# Substitutions in a minibinder against a Chloroflexota 4VR domain protein

The target is a 4-vinyl reductase (4VR) domain-containing protein from Chloroflexota, possibly just one domain of it: MTLWIGGTAESMFLCLNGIEAALGRNGRNAILRYAHLEKYIAVPPENDPTLAVPPGDLATLTSALLEVTGAEYGLPILRQAGEEVGRRLARRRLGLRGITGSLRSPPSRLRRALTELEKGFEQAEHSIEGELLVQRIVSPCPYCHGISSGRPICCFHEGLLEALAQSIVNSACVVHESACQAMGASACVFNIEGLPLAKPALGGVELRL

The starting design is a 78-residue helical minibinder: SKKILNPAQEVELQMLKKQIEDLLAELRVELKKHYSEAQMKQVISDFKEEHDEAVENGKIQNLINLKADLQEIISNLQ

Folding the sequences together gives this model.
Amino acid sequence: MTLWIGGTAESMFLCLNGIEAALGRNGRNAILRYAHLEKYIAVPPENDPTLAVPPGDLATLTSALLEVTGAEYGLPILRQAGEEVGRRLARRRLGLRGITGSLRSPPSRLRRALTELEKGFEQAEHSIEGELLVQRIVSPCPYCHGISSGRPICCFHEGLLEALAQSIVNSACVVHESACQAMGASACVFNIEGLPLAKPALGGVELRL
Amino acid sequence: SKKILNPAQEVELQMLKKQIEDLLAELRVELKKHYSEAQMKQVISDFKEEHDEAVENGKIQNLINLKADLQEIISNLQ
């Protein structure tokens, strides 16, 4: 699988619906014209997670939204679209099948879902760092490619991860982008907080080399 | 996509590979206490596929994550 989640027609459909809900049809169309994405006025993207849109369209839309509405207004729109994708991914049981999936704790199920999601990126990974689950997009980030910003801007992915974590684990999970390539960082870094504590290792399991 | 590893990373991959193979052997023992042989074989096969994919592609962090998952599952079965 090589299709990254932000490059699906479903993701574009949800982003454009969010923009339309916030700014109306005319406002959405103005953003699309500004971005040179008028093709989506003529033929709206399908609500279909199996179909791709051209590489770079989501980042192009993000840049246009930031320039026209500013970050304070525009980024929450993208975050909410990402949240809906995250909820949909949880319902699709990303990499969680049969007895094997049922043996995993909720945090382990989230980590497995992240492994599947990471297959859509050239280089992305996650690790447990104390009480945090940290995901890094190490390759050029498709969410913010070509954008310079004074703040983290990968809010679609931030919302996606938060809704995914809340759906798989519990409503206490919170996600923040702590580093962003648009700011000059070497990776886009997402901290997933609020995971339940791991069970104590009181069963005598001993790590062997 | 396959990651190219330097010598230190190759050593780390081989250490993780061995550790996970040992954990899969331990998991097999614990699964036999709770599941049929067919169910146990399916679970081991599923984790072995995940393991082998990560090894083939040089995905060290995926192996670290898999190791932690297996340790947790074994602990929960005991």

The target site has a hydrophobic patch at I99 and L103, a basic stretch around R104, R111 and R112, and a strand running from A124 to I128. Binder helices 2 and 3 lie against it, and any residue numbered above 78 is the target's. All structures and binding calls here are predicted, and none is measured. Each design is built on and compared with the best so far, which I call the template.

## E50Q and I73E

Binder E50 forms salt bridges with target R104 and R112, while I73 packs against L103. With both substitutions introduced, the predicted verdict is weaker binding, so the template stays.

Q50 hydrogen-bonds to R104 and rests against R112, but the charge pairing is gone. E73 lies against L103 and R104, and binder D69 loses its hydrogen bond to S108. Neutralizing an acid between arginines and putting a charge beside a leucine could each be costly, and this design cannot separate them.

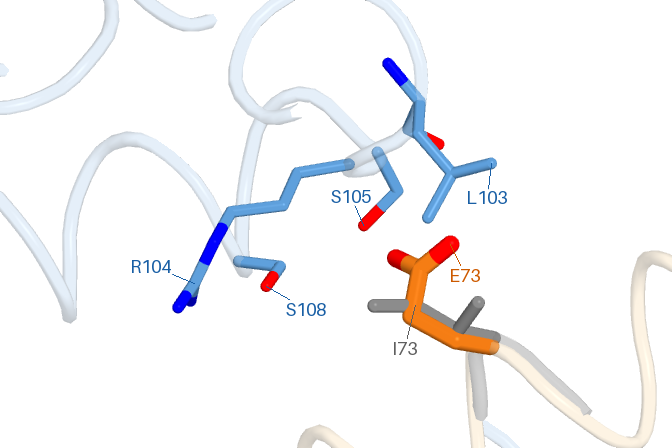
I73E with target L103, R104, S105 and S108; in the close-ups, the old side chain is gray, the new one orange and target residues blue. In every panel, a dashed line is a polar contact in that particular model; the description keeps to bonds found in a majority of the models.

## A68E

Binder A68, on helix 3, has no steady contact with the target. The computed call for A68E is that binding is flat. The glutamate finds no lasting partner either, which probably explains the result, and it is not kept.

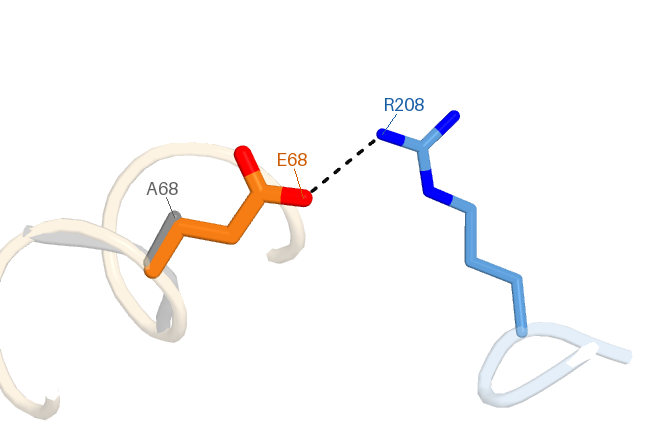
A68E near target R208, with the old binder laid onto the new pose.

## N76Q

Binder N76 hydrogen-bonds to target K199. The model estimates that N76Q leaves binding about where it was, so N76 stays. The longer amide gives up that bond and only grazes L103 and R208, suggesting that the link to K199 contributes little.

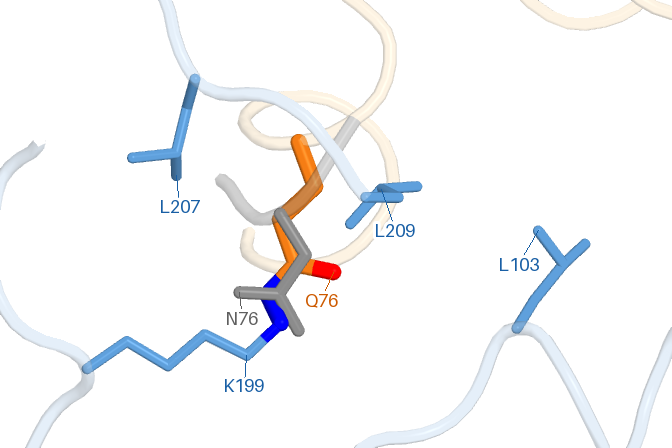
N76Q with target L103, K199, L207 and L209.

## N65Y

Binder N65, on helix 3, hydrogen-bonds to H126 in the target strand. On this prediction, N65Y makes binding stronger, and it becomes the template.

Y65 packs against R111, S127 and I128 and hydrogen-bonds to the I128 backbone. The pose shifts, with binder Q61 leaving S127 and E72 losing its bond to S105. Binder E53 gains a salt bridge to R112, though it also approaches the like-charged E116. Tyrosine probably suits this spot because it combines a broad packing surface with a hydroxyl that can bond to the strand's backbone.

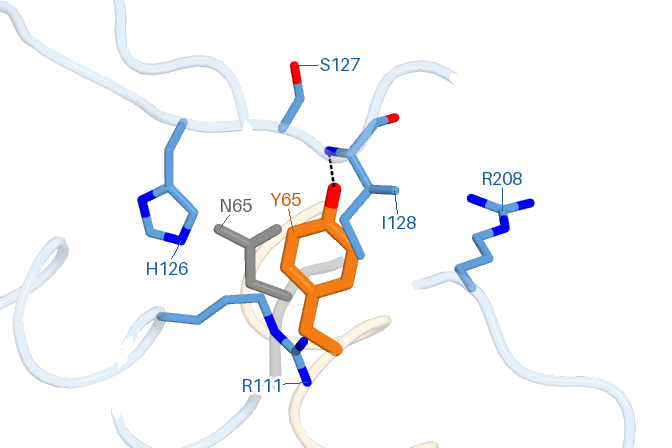
N65Y with target R111, H126, S127, I128 and R208.

## Q61V and D69Y

Binder Q61 now only brushes target R208, whereas D69 forms salt bridges with R104 and R111 and a hydrogen bond with S108. When the two are replaced together, the expected verdict is a large impairment, and the template stands.

The model cannot place this binder with confidence, so there are no new contacts to read. I suspect D69Y, which swaps a small, well-paired acid for a bulky neutral ring, but Q61V may contribute too.

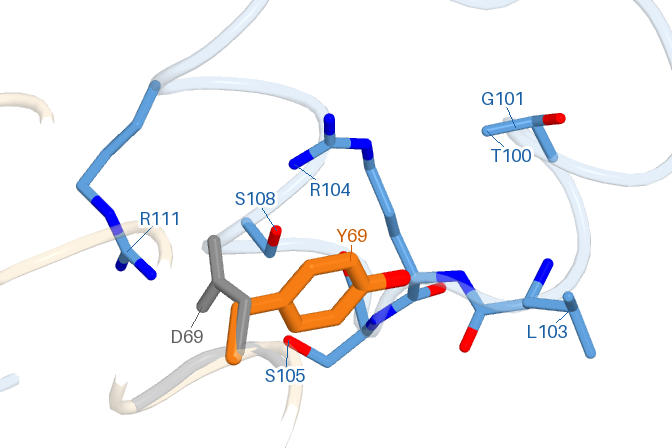
D69Y laid onto the earlier design's pose, with target T100, G101, L103, R104, S105, S108 and R111.

## Q42E and S75E

Binder Q42 makes only glancing contact with target T100, and S75 has no regular partner. The predicted call for this pair is essentially level binding, and neither is carried forward from this design. E42 skims G98, I99 and T100, while E75 stays free of the target, so neither acid gains a positive partner.

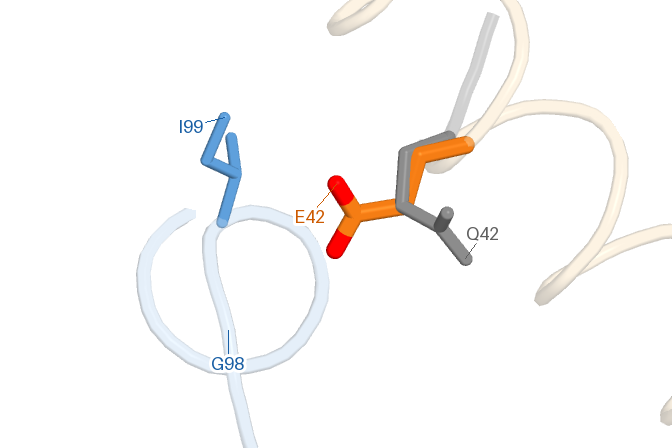
Q42E with target G98 and I99.

## V43Q

Binder V43, on helix 2, packs against target I99 and L103. The model estimates that V43Q diminishes binding, so valine stays.

Q43 still touches L103 and adds hydrogen bonds to the backbone of G101 and L103, but the pose moves. Binder Y35 and Q39 both come off I99, and D46 trades its hydrogen bond to T100 for a salt bridge with R104. The likely lesson is that the new polar contacts do not repay the lost hydrophobic packing around I99.

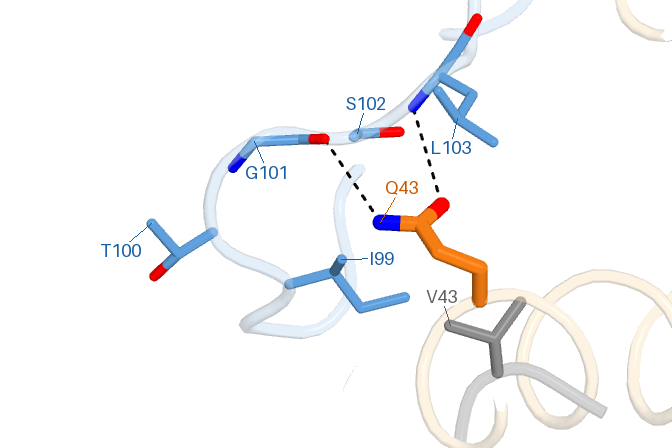
V43Q with target I99, T100, G101, S102 and L103.

## V11E and S75E

Neither binder V11, on helix 1, nor S75, on helix 3, is in steady contact with the target. As modelled, the two glutamates make binding stronger, and both enter the template.

Neither new side chain engages the target, so the contacts do not explain the gain. General attraction to a basic site is one possibility. S75E made no evident difference alongside Q42E, which hints at V11E, but neither is tested alone.

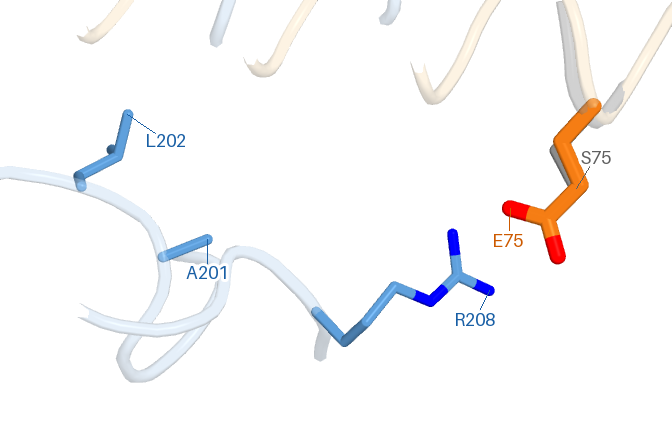
S75E with target A201, L202 and R208.

## A38E

Binder A38 sits on helix 2 without a steady target contact. If A38E is introduced, the predicted verdict is no real change, and the template keeps alanine. E38 also stays clear of the target. Extra negative charge, it seems, does not help just anywhere.

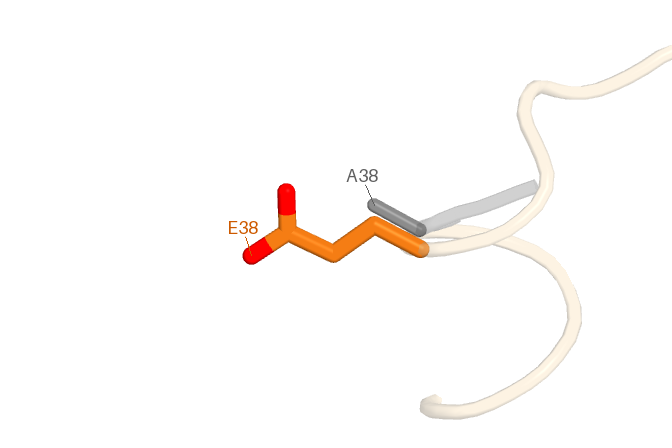
A38E, with no target residue near enough to draw.

## Q42M

Binder Q42 lies at the rim, just grazing target T100. The computed call for Q42M is flat binding, so it is left out. Methionine touches T100 just as lightly. With glutamate also tolerated here, this position is probably too peripheral for its chemistry to matter much.

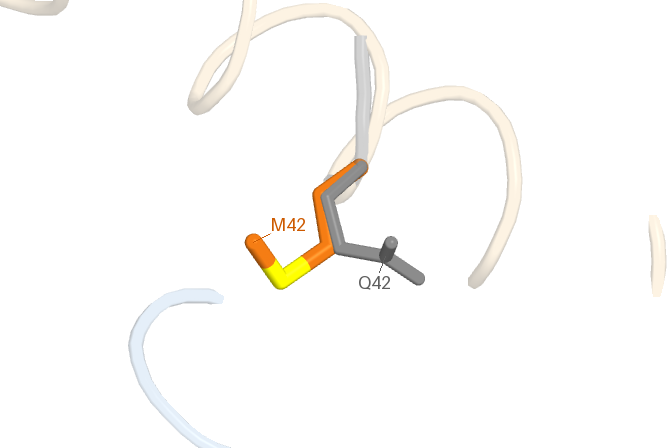
Q42M, with no target residue near enough to draw.

## Q39E and H51V

Binder Q39 packs against target I99, while H51, further along helix 2, has no consistent target contact. The model estimates that this pair boosts binding, and both join the template.

E39 packs on I99 as glutamine did, and V51 remains off the interface. The new contact is a distant one, a hydrogen bond from binder S1 to the backbone of target A124. A subtle change in how the binder's helices sit is conceivable, but the local contacts offer no explanation and neither substitution can take the credit alone.

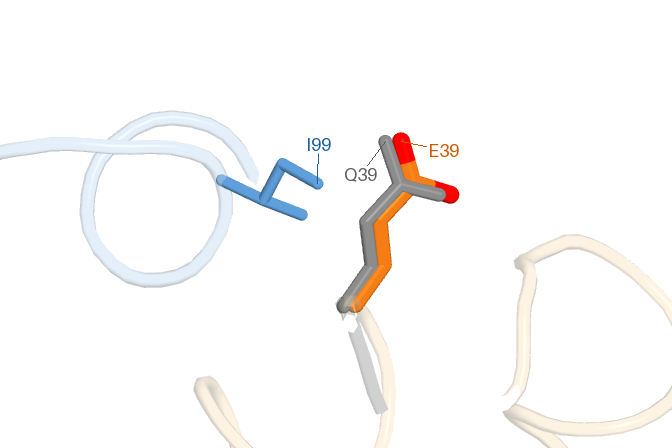
Q39E with target I99.

## D69K

In the current template, binder D69 hydrogen-bonds to target S108 and forms a salt bridge with R111. On this prediction, D69K makes binding far weaker, and it is dropped.

No reliable pose emerges. Lysine would bring a positive charge up to R104 and R111, where aspartate offered a complementary one. This single substitution shows how sensitive the position is and, taken with the earlier design carrying D69Y, suggests that it needs a small acid.

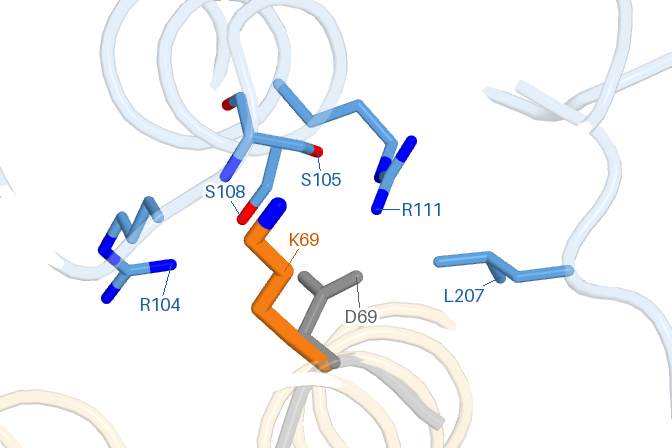
D69K laid onto the earlier design's pose, with target R104, S105, S108, R111 and L207.

## Y65V and I73V

Binder Y65 packs against target R111, S127 and I128 and bonds to the I128 backbone, while I73 rests on L103. With valine at both positions, the predicted verdict is a large impairment, so the template is unchanged.

V65 touches the same residues plus H126 but loses the backbone hydrogen bond, and V73 still reaches L103. Binder N62 gains bonds to E118 and H126, while the S1–A124 bond and the E53–R112 salt bridge disappear. Losing the tyrosine's ring and hydroxyl is a plausible cause, although the shorter side chain at 73 may share the blame.

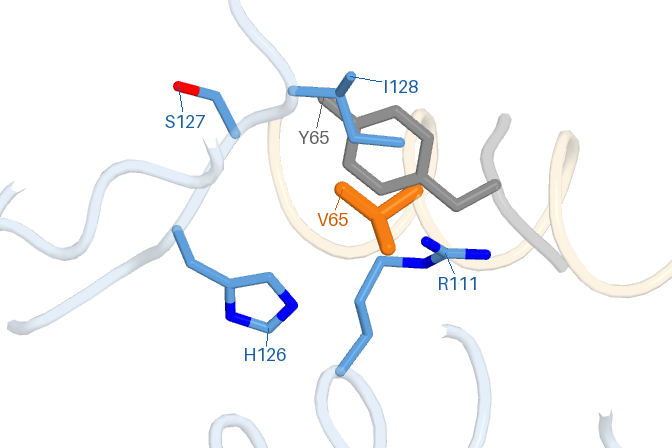
Y65V with target R111, H126, S127 and I128.

## E39Q and A68S

Binder E39 packs on target I99, and A68 by now touches L207. The modelled call for these substitutions is little change in binding, and the template remains as it is.

Q39 keeps the I99 contact, while S68 loses touch with L207. Unless the two effects cancel, neither the charge at 39 nor the L207 contact matters much. That points tentatively toward H51V for the earlier gain.

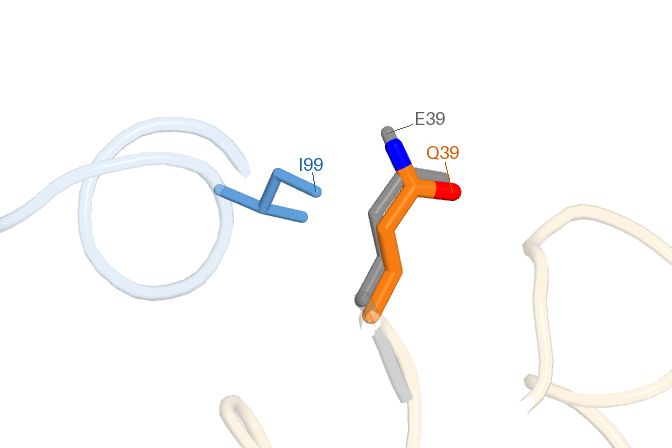
E39Q with target I99.

## A68V

Binder A68 has target L207 as its packing partner. The model estimates that A68V does not appreciably change binding, so alanine stays. Valine reaches L202 as well as L207, with no evident reward. Since designs with glutamate and serine here also came out level, these target loop residues probably offer little grip.

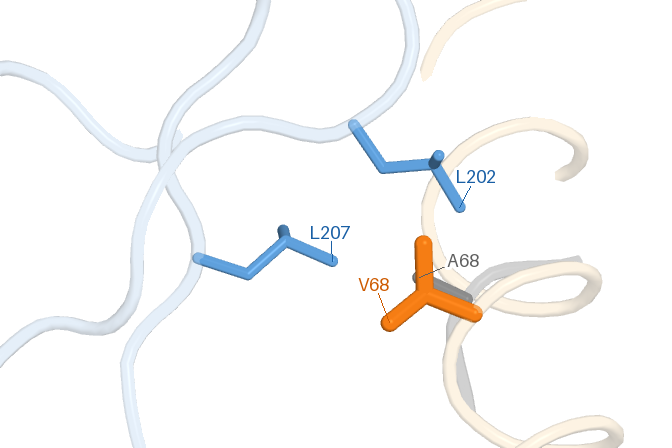
A68V with target L202 and L207.

## Y35I and Y65W

Binder Y35, in a loop, covers target I99 and L103, and Y65 packs on R111, S127 and I128 while bonding to the I128 backbone. On this prediction, Y35I with Y65W makes binding weaker, and neither is kept.

I35 leaves the hydrophobic patch and touches L209 instead. W65 packs against R111, H126, S127 and I128 without the backbone bond, and binder S1 and K59 lose their bonds to A124. Either substitution could be responsible, but the result fits the idea that position 65 benefits from tyrosine's hydroxyl as well as its ring.

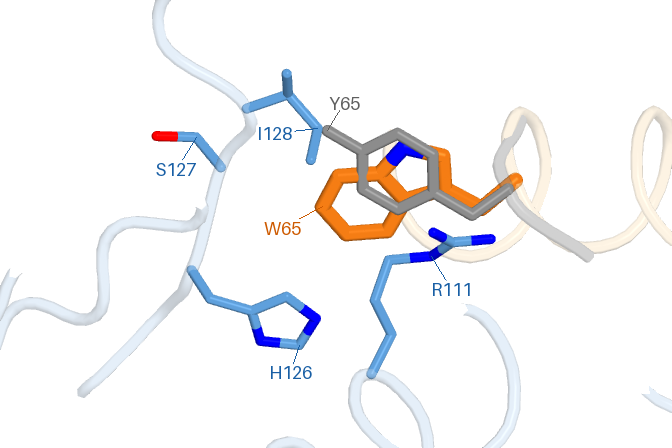
Y65W with target R111, H126, S127 and I128.

## The best design and what the target wants

The best design carries V11E, Q39E, H51V, N65Y and S75E: SKKILNPAQEEELQMLKKQIEDLLAELRVELKKHYSEAEMKQVISDFKEEVDEAVENGKIQNLIYLKADLQEIIENLQ

It is predicted to bind far better than the start, with a confidently modelled interface.

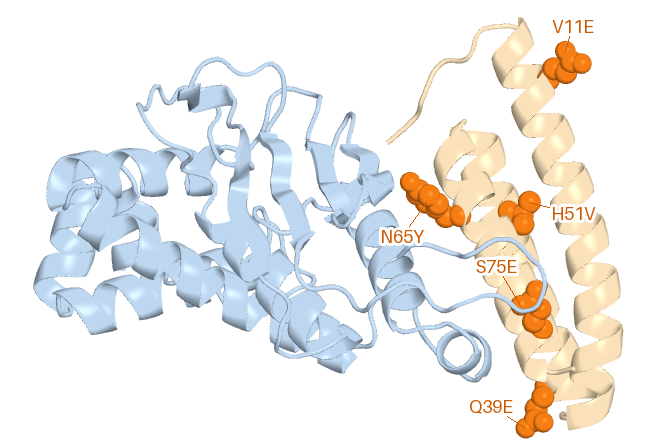
The whole final complex, with the target in pale blue, the binder in pale orange and side chains that differ from the start as orange spheres.

The predictions favor nonpolar cover for target I99 and L103, supplied by binder Y35, V43 and I73, with D46 and F47 against T100. They favor acids facing the basic stretch: D69 at S108 and R111, E50 at R104 and R112, and E53 at R112 and K119. At the strand, they favor tyrosine at 65, packing and bonding to the I128 backbone, while binder S1, K3 and K59 add polar contacts to A124 and E125. Of these positions, only 43, 65 and 69 are probed by single substitutions.

Binder positions 38, 42, 68 and 76 appear tolerant, and the gains involving 11, 39, 51 and 75 remain unexplained. The predictions argue against a positive charge, and probably a bulky ring, at 69, and against a polar side chain at 43. Less certainly, they also argue against neutralizing E50, putting a charge at 73 or replacing the tyrosines at 35 and 65.